# Shaping a nanobody against a DUF1499 protein

The target is a DUF1499 domain-containing protein from Anaeromicrobium: MKTGWIGLGAITVYTYSKNNSIPNNLGVHEGRLAKLPYARKGVSTQTNNFEKQIEPMKFKGSLEKSKERIKKIINRYSNSKIIKEEKNYLHVVFESSKMKFKDDVEFYFNEEKKIIDCRSVARVGYYDFKVNRKRYAKIREEYR

The starting nanobody is: EVQLVESGGGLVQAGGSLRLSCVASGITGSLGLMAWYRQPPGNERDWVATIFGDATDYADSVKGRFTVSRDNAKNTLYLQMNSLEPEDTATYYCWDHNSDIWGQGTLVTVSS

Co-folded model of the target and the binder:
């Protein structure tokens, strides 16, 4: 086992490995999406961190109609793939064109409050400064 | 830990005005989305108004008559209700999205 490979090469391998691994904290637990990573660039409708806050969306009719509307918007993005869909939840991966960096975007459809929560987080933080915020703003505008 | 306390409800004649307050405690960091809902007697709780930062939104039934605002220094949410109608009679609730905590409500009765 090489004990001296820690350095730039190890950082590069770590970055590629993390980019290709689905985080293990995704999903909805008691009405909440995961907290944002401390060091990573991301946005969430459920954070009190001002710099990372985004505005939730409201339902357009039923949960099913609202989810279908989001899916239609997502399907217009050639760089997107819906990884998981449940009644109240979507997990979408977006991939950048040049470096193939992945962002995990989660939507939670709160039927009681008729609110759509979102969490959008780059897997490797130093390659995504404002992409998650800008993409969400576009989706939200199209969702209107 | 998060607590919301509404006040300002009461009996008012149609055409009158009331200002509701919701004082929040126990919130760390910046306030996120907050909202006013109301529950008319015998009916479900309905959305009234939402505020997120400087952005506001209103149910069609209250647009132009109600104004939501927020005083971040006092952690207080307001609902200014003008041109009140008997159909506005309800218990009004403040809601904090991030904690999913409701206040206990304040009753507004609008008489004709």
């Amino acid at each position: 086992m090489k004990t001296g490979w820690i350095g730039l090469g190890a950082i590069t391998v770590y970055t590629y490995s993390k980019n290709n691994s689905i985080p293990n904290n995704l999903g909805v637990h008691e009405g909440r999406l995961a907290k944002l990573p401390y060091a990573r660039k991301g946005v969430s409708t459920q954070t009190n961190n001002f710099e990372k806050q985004i505005e939730p969306m409201k339902f357009k009719g039923s949960l099913e109609k609202s989810k279908e509307r989001i899916k239609k918007i997502i399907n217009r993005y050639s760089n997107s793939k819906i990884i998981k869909e449940e009644k109240n939840y979507l997990h979408v991966v977006f991939e950048s064109s040049k470096m193939k960096f992945k962002d995990d975007v989660e939507f939670y459809f709160n039927e009681e409050k008729k609110i759509i929560d979102c969490r959008s987080v780059a897997r490797v933080g130093y390659y995504d400064f404002k992409v998650n915020r800008k993409r969400y703003a576009k989706i939200r505008e199209e969702y209107r | 830990e998060v607590q919301l306390v509404e006040s300002g409800g009461g009996l008012v004649q149609a055409g009158g005005s009331l200002r509701l307050s919701c004082v929040a405690s126990g919130i760390t960091g910046s306030l996120g989305l907050m909202a006013w809902y109301r529950q008319p007697p015998g009916n479900e709780r309905d959305w009234v108004a939402t505020i997120f930062g400087d952005a506001t939104d209103y149910a069609d039934s209250v647009k132009g008559r109600f104004t939501v605002s927020r005083d971040n220094a006092k952690n207080t949410l307001y609902l200014q209700m003008n041109s009140l109608e008997p159909e506005d009679t309800a218990t009004y609730y403040c809601w904090d999205h991030n904690s999913d905590i409701w206040g206990q409500g304040t009753l507004v009765t609008v008489s004709s």

Numbering runs sequentially along each chain, without an antibody scheme. The site includes the target's Gln53 to Lys58 stretch and its Lys113, Ile115 and Asp117. All three binding loops, CDR1 to CDR3, touch the target. Every structure and outcome here comes from a model's calculation, with nothing measured.

Each variant mutates the reference, meaning the best binder so far. Mutated residues are always the binder's, and their contact partners the target's.

## CDR3 and CDR2

What happens with Asn98 to Leu in CDR3? The asparagine rests against target Gln46 and hydrogen-bonds to Thr47's backbone.

Prediction: Computed affinity increases greatly, and this becomes the reference. Leucine keeps a backbone hydrogen bond to Arg32 and lies against Gln46, Thr47 and Asn48. Broader packing probably outweighs the lost side-chain bond.

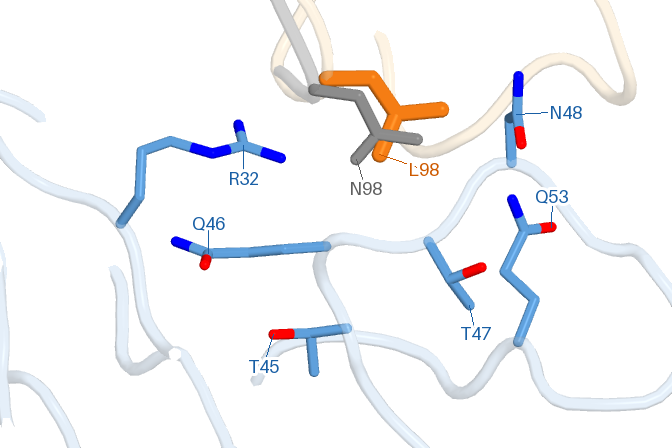
Asn98 to Leu, with the old side chain gray, the new one orange, and target residues including Gln46, Thr47 and Asn48 blue. Dashes in these pictures mark polar contacts in a single prediction; the text goes by what most predictions agree on, which may be fewer bonds.

What about Leu33 to Val in CDR1, with Phe52 to Asp and Gly53 to Ser in CDR2? Leucine touches target Pro56, phenylalanine covers Gln53 through Glu55, and glycine has no steady partner.

Prediction: The variant ranks higher, and all three mutations carry forward. In a shifted pose, Val33 touches Glu55 and Pro56, Ser53 hydrogen-bonds to Glu55, and Asp52 forms salt bridges with Lys58 and Arg140. These polar pairings may outweigh repulsion between Asp52 and target Glu55, though no mutation earns individual credit.

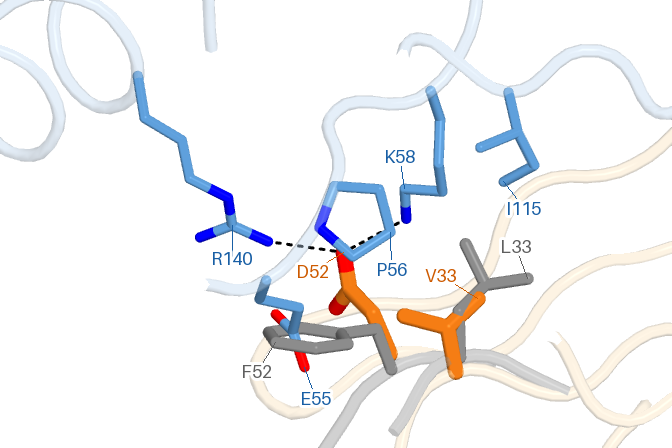
Phe52 to Asp and Leu33 to Val near target Glu55, Pro56, Lys58 and Arg140, with the old binder overlaid.

How do Thr50 to Ile in CDR2 and His97 to Tyr in CDR3 fare? Threonine touches target Lys58, while histidine contacts Thr45 and Pro56 and hydrogen-bonds to Asp117.

Prediction: The calculation strongly disfavors the pair and finds no reliable binding arrangement. Tyrosine may be unable to reproduce histidine's hydrogen bond.

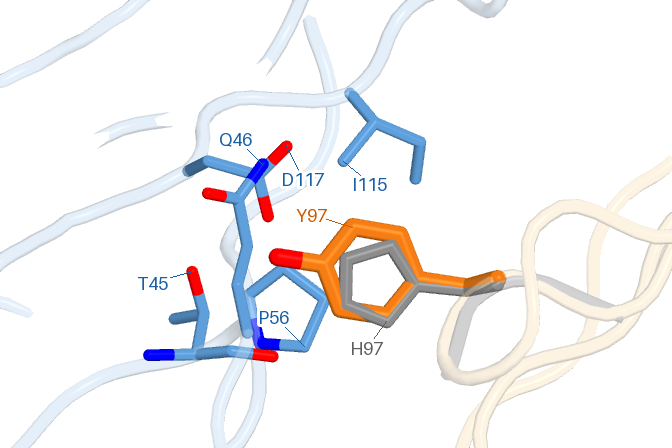
His97 to Tyr, overlaid on the reference near target Thr45, Pro56 and Asp117.

What if His97 to Tyr comes with Thr56 to Ser and Leu98 to Met? Histidine bonds to target Asp117, CDR2's Thr56 grazes Lys58, and leucine now rests on Gln53.

Prediction: This ranks far lower, with its placement uncertain. The tyrosine shared with the previous variant is a suspect, but neither isolates it.

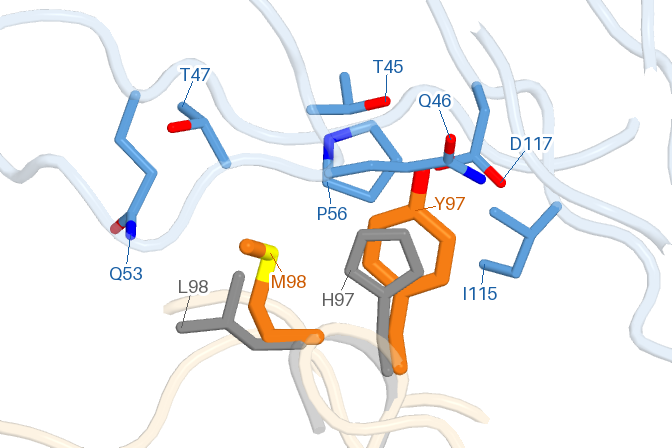
His97 to Tyr and Leu98 to Met, overlaid on the reference near target Gln53 and Asp117.

## Around the target's lysines and arginines

What follows from Asp54 to Asn and Asp57 to Ser in CDR2? Asp54 pairs with target Arg140 and Arg144, close to Glu55, and Asp57 pairs with Lys58.

Prediction: Modelled affinity decreases sharply. Asn54 only brushes Arg140, and Ser57 touches Lys58 without a salt bridge. Neutral side chains apparently cannot replace the attraction between opposite charges.

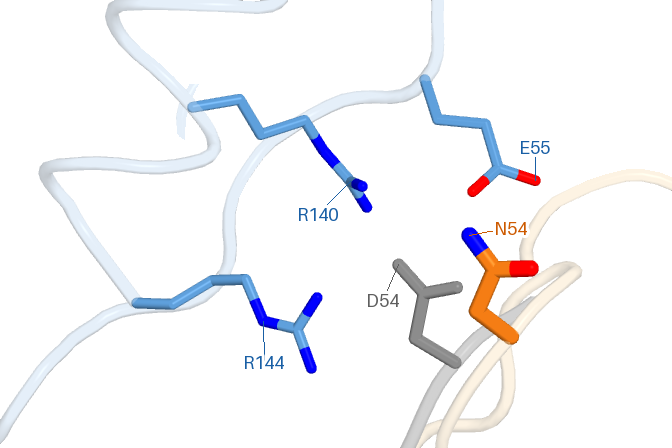
Asp54 to Asn beside target Glu55, Arg140 and Arg144.

And Asp57 to Gln, His97 to Gly and CDR3's Asp100 to Ser? The originals engage target Lys58, Asp117 and Lys113, respectively.

Prediction: The variant ranks far lower and cannot be placed reliably. Removing two salt bridges and a hydrogen-bonding ring plausibly costs too much.

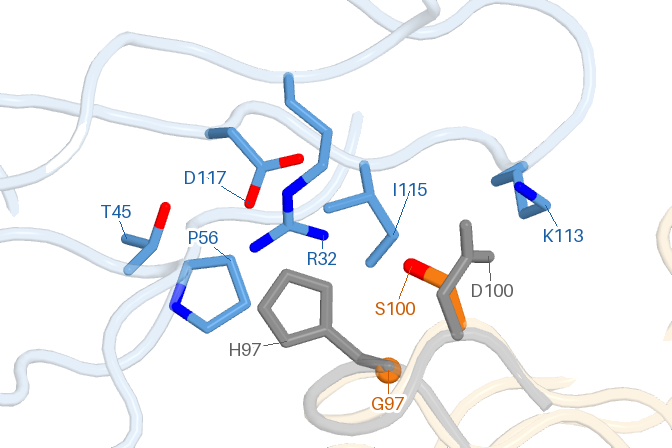
His97 to Gly and Asp100 to Ser, overlaid on the reference near target Lys113 and Asp117.

Where do Ser53 to Tyr, Ala55 to Arg and Asp100 to Thr lead? Serine bonds to target Glu55, CDR2's alanine grazes Lys58, and aspartate pairs with Lys113.

Prediction: They are heavily disfavored, leaving no trustworthy pose. Added bulk, positive charge near Lys58 and the lost acid could each contribute.

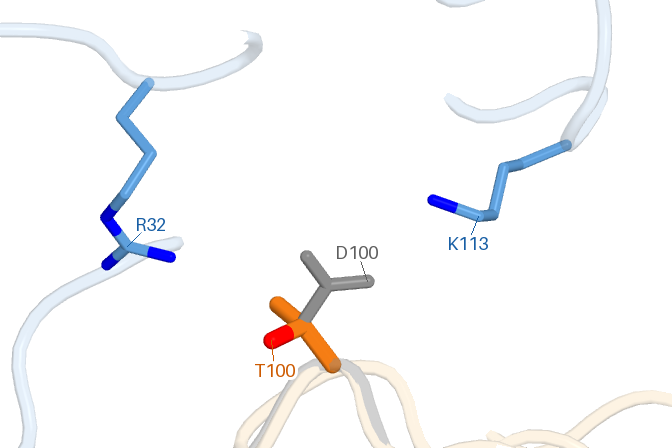
Asp100 to Thr, overlaid on the reference near target Arg32 and Lys113.

What of Ser53 to Arg with Leu98 to Gln? Serine hydrogen-bonds to target Glu55, and leucine leans on Gln53.

Prediction: The ranking falls steeply, and the binding geometry is unresolved. Arginine complements Glu55 in charge but may be too long here, while glutamine may pack less well than leucine.

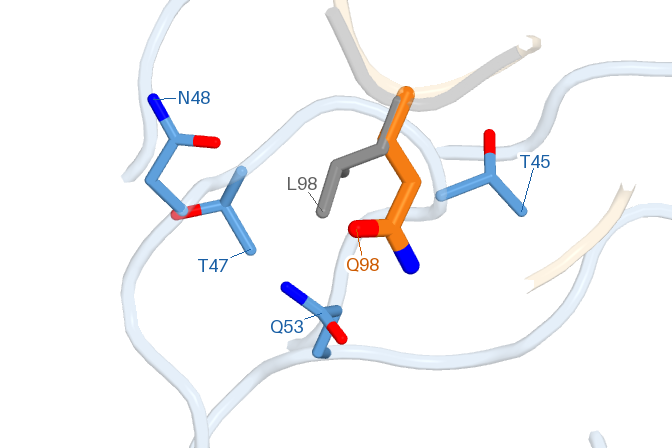
Leu98 to Gln, overlaid on the reference near target Thr47, Asn48 and Gln53.

How does the interface respond to Asp57 to Phe and Asp100 to Leu? These acids pair with target Lys58 and Lys113.

Prediction: Expected affinity decreases greatly, with no dependable complex. Hydrophobic groups can lie along a lysine's carbon chain but cannot balance its charge, which may be the problem.

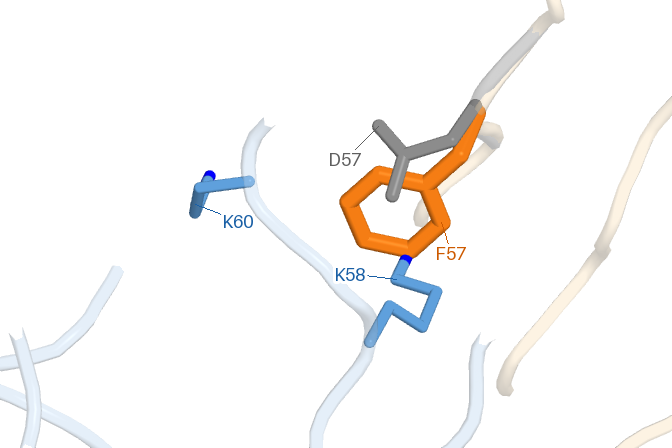
Asp57 to Phe, overlaid on the reference near target Lys58 and Lys60.

What about Trp95 to Gln and Asp100 to Tyr, both in CDR3? Tryptophan lies against target Lys113 and Ile115, and aspartate pairs with that same lysine.

Prediction: This ranks far below the reference, and its pose is uncertain. Lys113 probably loses both a broad packing surface and a charge partner.

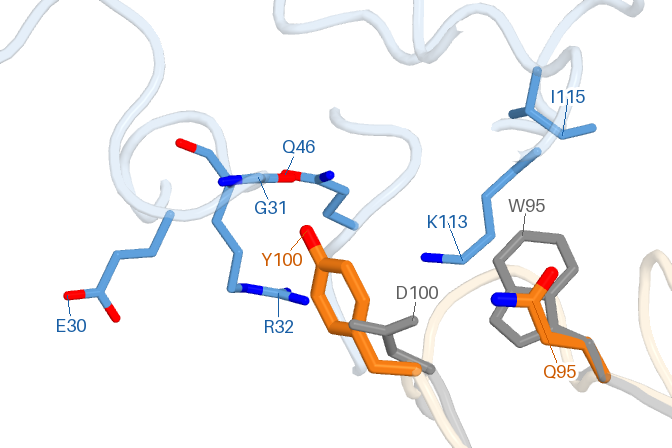
Trp95 to Gln and Asp100 to Tyr, overlaid on the reference near target Lys113 and Ile115.

## Along CDR2

What does Thr56 to Val do alone? Threonine makes only glancing contact with target Lys58.

Prediction: The ranking is essentially unchanged, so the reference stays. The similarly shaped valine also just grazes Lys58, suggesting that the hydroxyl contributes little.

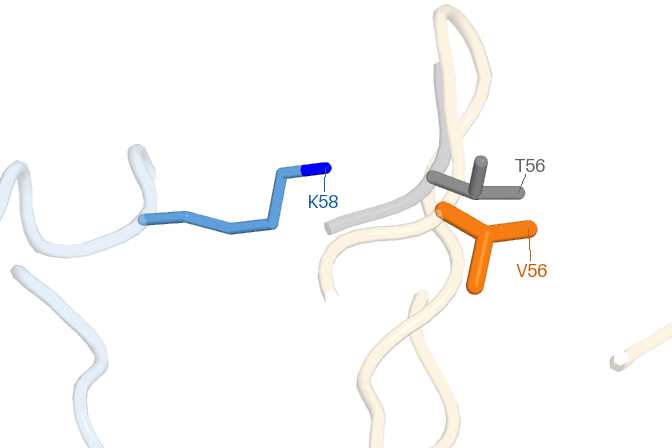
Thr56 to Val beside target Lys58.

How about Asp54 to Glu with Ala55 to Gly? Aspartate bridges target Arg140 and Arg144 near the like-charged Glu55, while alanine brushes Lys58.

Prediction: Computed affinity increases, making this the reference. Glu54 keeps both bridges, rests against Arg144 and no longer sits close to Glu55, while Gly55's backbone hydrogen-bonds to Lys58. Longer reach and a more flexible backbone may both help, but their effects are not separated.

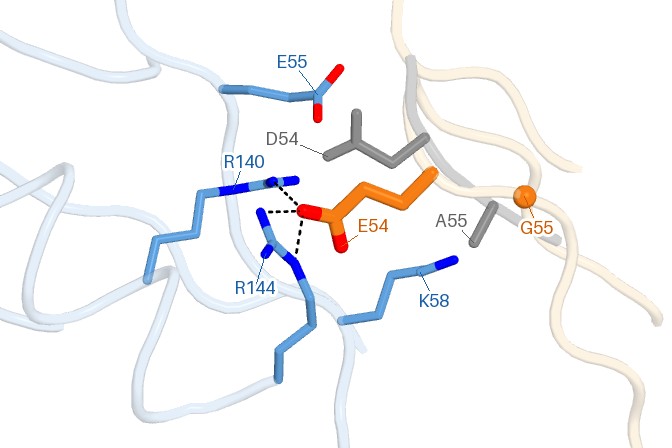
Asp54 to Glu and Ala55 to Gly among target Glu55, Lys58, Arg140 and Arg144.

What comes of Val33 to Leu, Asp52 to Phe and Glu54 to Asp? Valine touches target Glu55 and Pro56, Asp52 bridges Lys58 and Arg140, and Glu54 engages both arginines.

Prediction: The calculation strongly disfavors the combination. Leu33 touches only Pro56, Phe52 meets Glu55 and Lys58 without salt bridges, and Asp54 again approaches Glu55. Binder Gly55 also loses its hydrogen bond. Poorer charge matching is a likely cause.

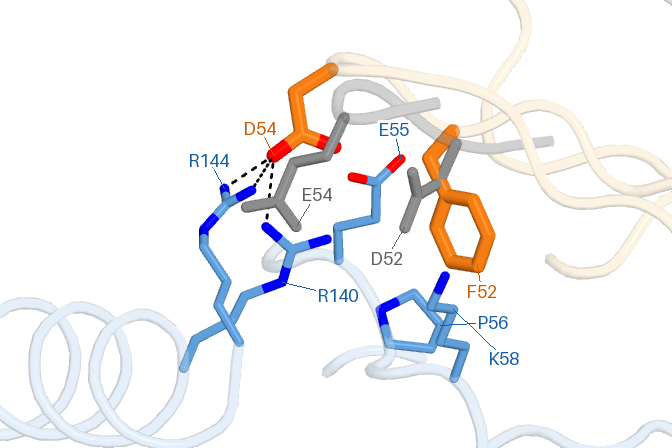
Asp52 to Phe and Glu54 to Asp near target Glu55, Lys58, Arg140 and Arg144.

## Across the binding loops

What results from Ser53 to Pro, Asp57 to Ser and Asp100 to Arg? Their present target partners are Glu55, Lys58 and Lys113, respectively.

Prediction: The variant ranks far lower, without a convincing pose. Proline cannot donate serine's hydrogen bonds, two acids disappear, and arginine may repel Lys113.

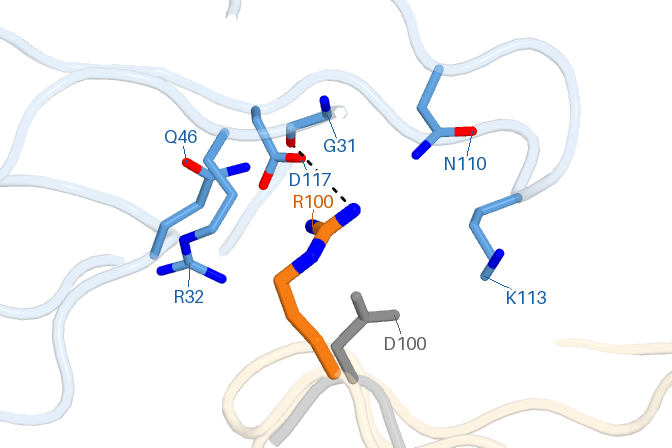
Asp100 to Arg near target Arg32, Lys113 and Asp117.

And Val33 to Gly, Ser53 to Lys and His97 to Lys? Valine touches target Glu55 and Pro56, serine bonds to Glu55, and histidine bonds to Asp117.

Prediction: Modelled affinity drops sharply, and the binder's placement is unclear. Lysines near target acids seem insufficient, perhaps because packing and hydrogen-bond geometry are lost.

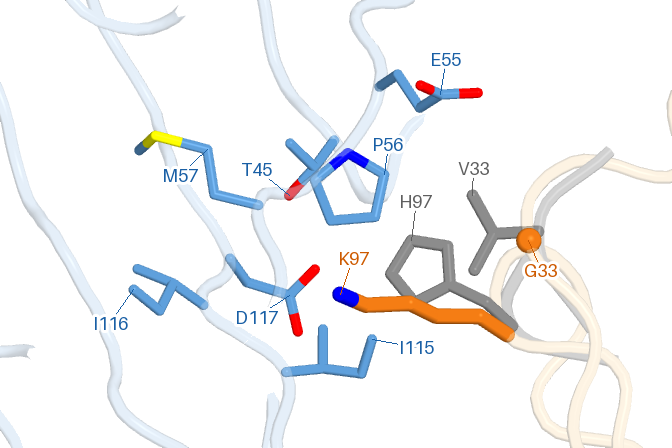
His97 to Lys and Val33 to Gly, overlaid on the reference near target Glu55, Pro56 and Asp117.

What does Asp52 to Glu do alone? Aspartate lies against target Glu55 and Lys58 and forms salt bridges with Lys58 and Arg140.

Prediction: It ranks far lower. Both bridges survive, but Glu52 loses the packing while remaining near Glu55's negative charge. Binder Trp47 and Glu54 lose their packing against Lys114 and Arg144, and Gly55 loses its bond to Lys58. One extra methylene apparently disturbs the surrounding fit.

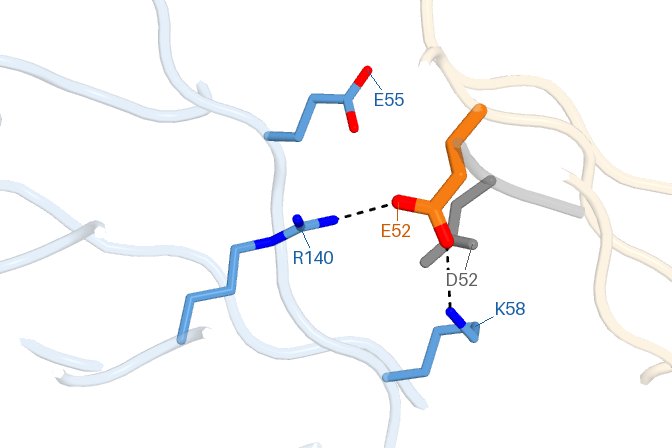
Asp52 to Glu beside target Glu55, Lys58 and Arg140.

How do Thr50 to Asn and Asp100 to Glu fare? Threonine touches target Lys58, and aspartate pairs with Lys113.

Prediction: The pair is strongly disfavored despite preserving charge. Side-chain shape may matter, but there is no reliable structure to explain the result.

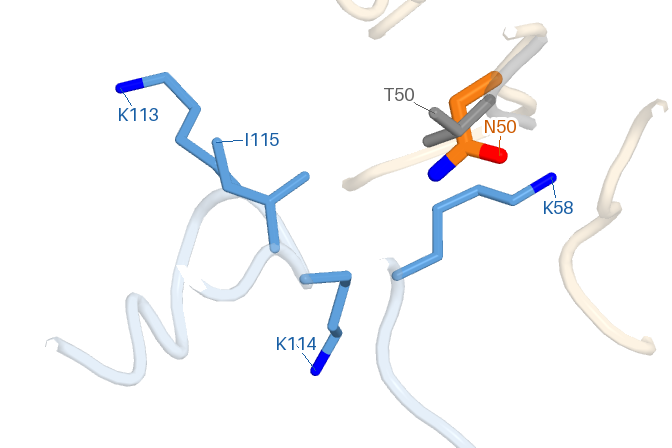
Thr50 to Asn, overlaid on the reference near target Lys58, Lys113, Lys114 and Ile115.

## The whole interface

The best design carries Leu33 to Val, Phe52 to Asp, Gly53 to Ser, Asp54 to Glu, Ala55 to Gly and Asn98 to Leu. It ranks far above the start, with a confidently predicted interface.

Its sequence is: EVQLVESGGGLVQAGGSLRLSCVASGITGSLGVMAWYRQPPGNERDWVATIDSEGTDYADSVKGRFTVSRDNAKNTLYLQMNSLEPEDTATYYCWDHLSDIWGQGTLVTVSS

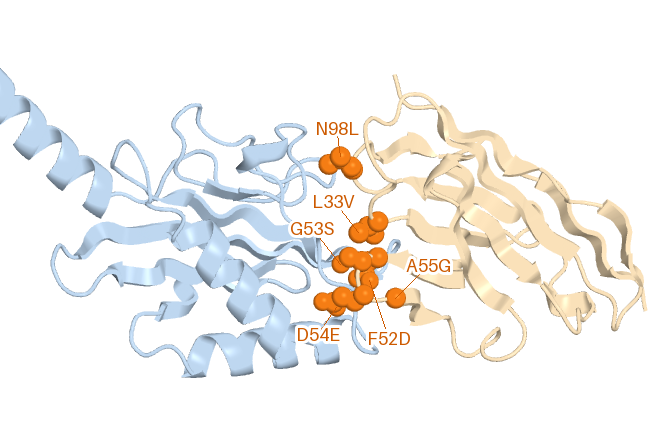
The final complex, with the target pale blue, the binder pale orange and mutated side chains as orange spheres.

The predictions favor an acidic CDR2 facing target Lys58, Arg140 and Arg144: short Asp52, longer Glu54, and Asp57. Alongside these, they favor small Ser53 bonding to target Glu55, flexible Gly55 bonding to Lys58, and compact Val33 against Pro56. Binder position 56 tolerates valine.

In CDR3, they favor hydrophobic Leu98 against target Gln53, His97 bonding to Asp117, and Trp95 and Asp100 around Lys113. Support is most direct for Leu98 and Asp52, since the other favored residues change only in combinations. The calculations argue against neutralizing the binder's acids, lengthening Asp52, putting bulky residues or proline at position 53, and replacing His97 or Asp100.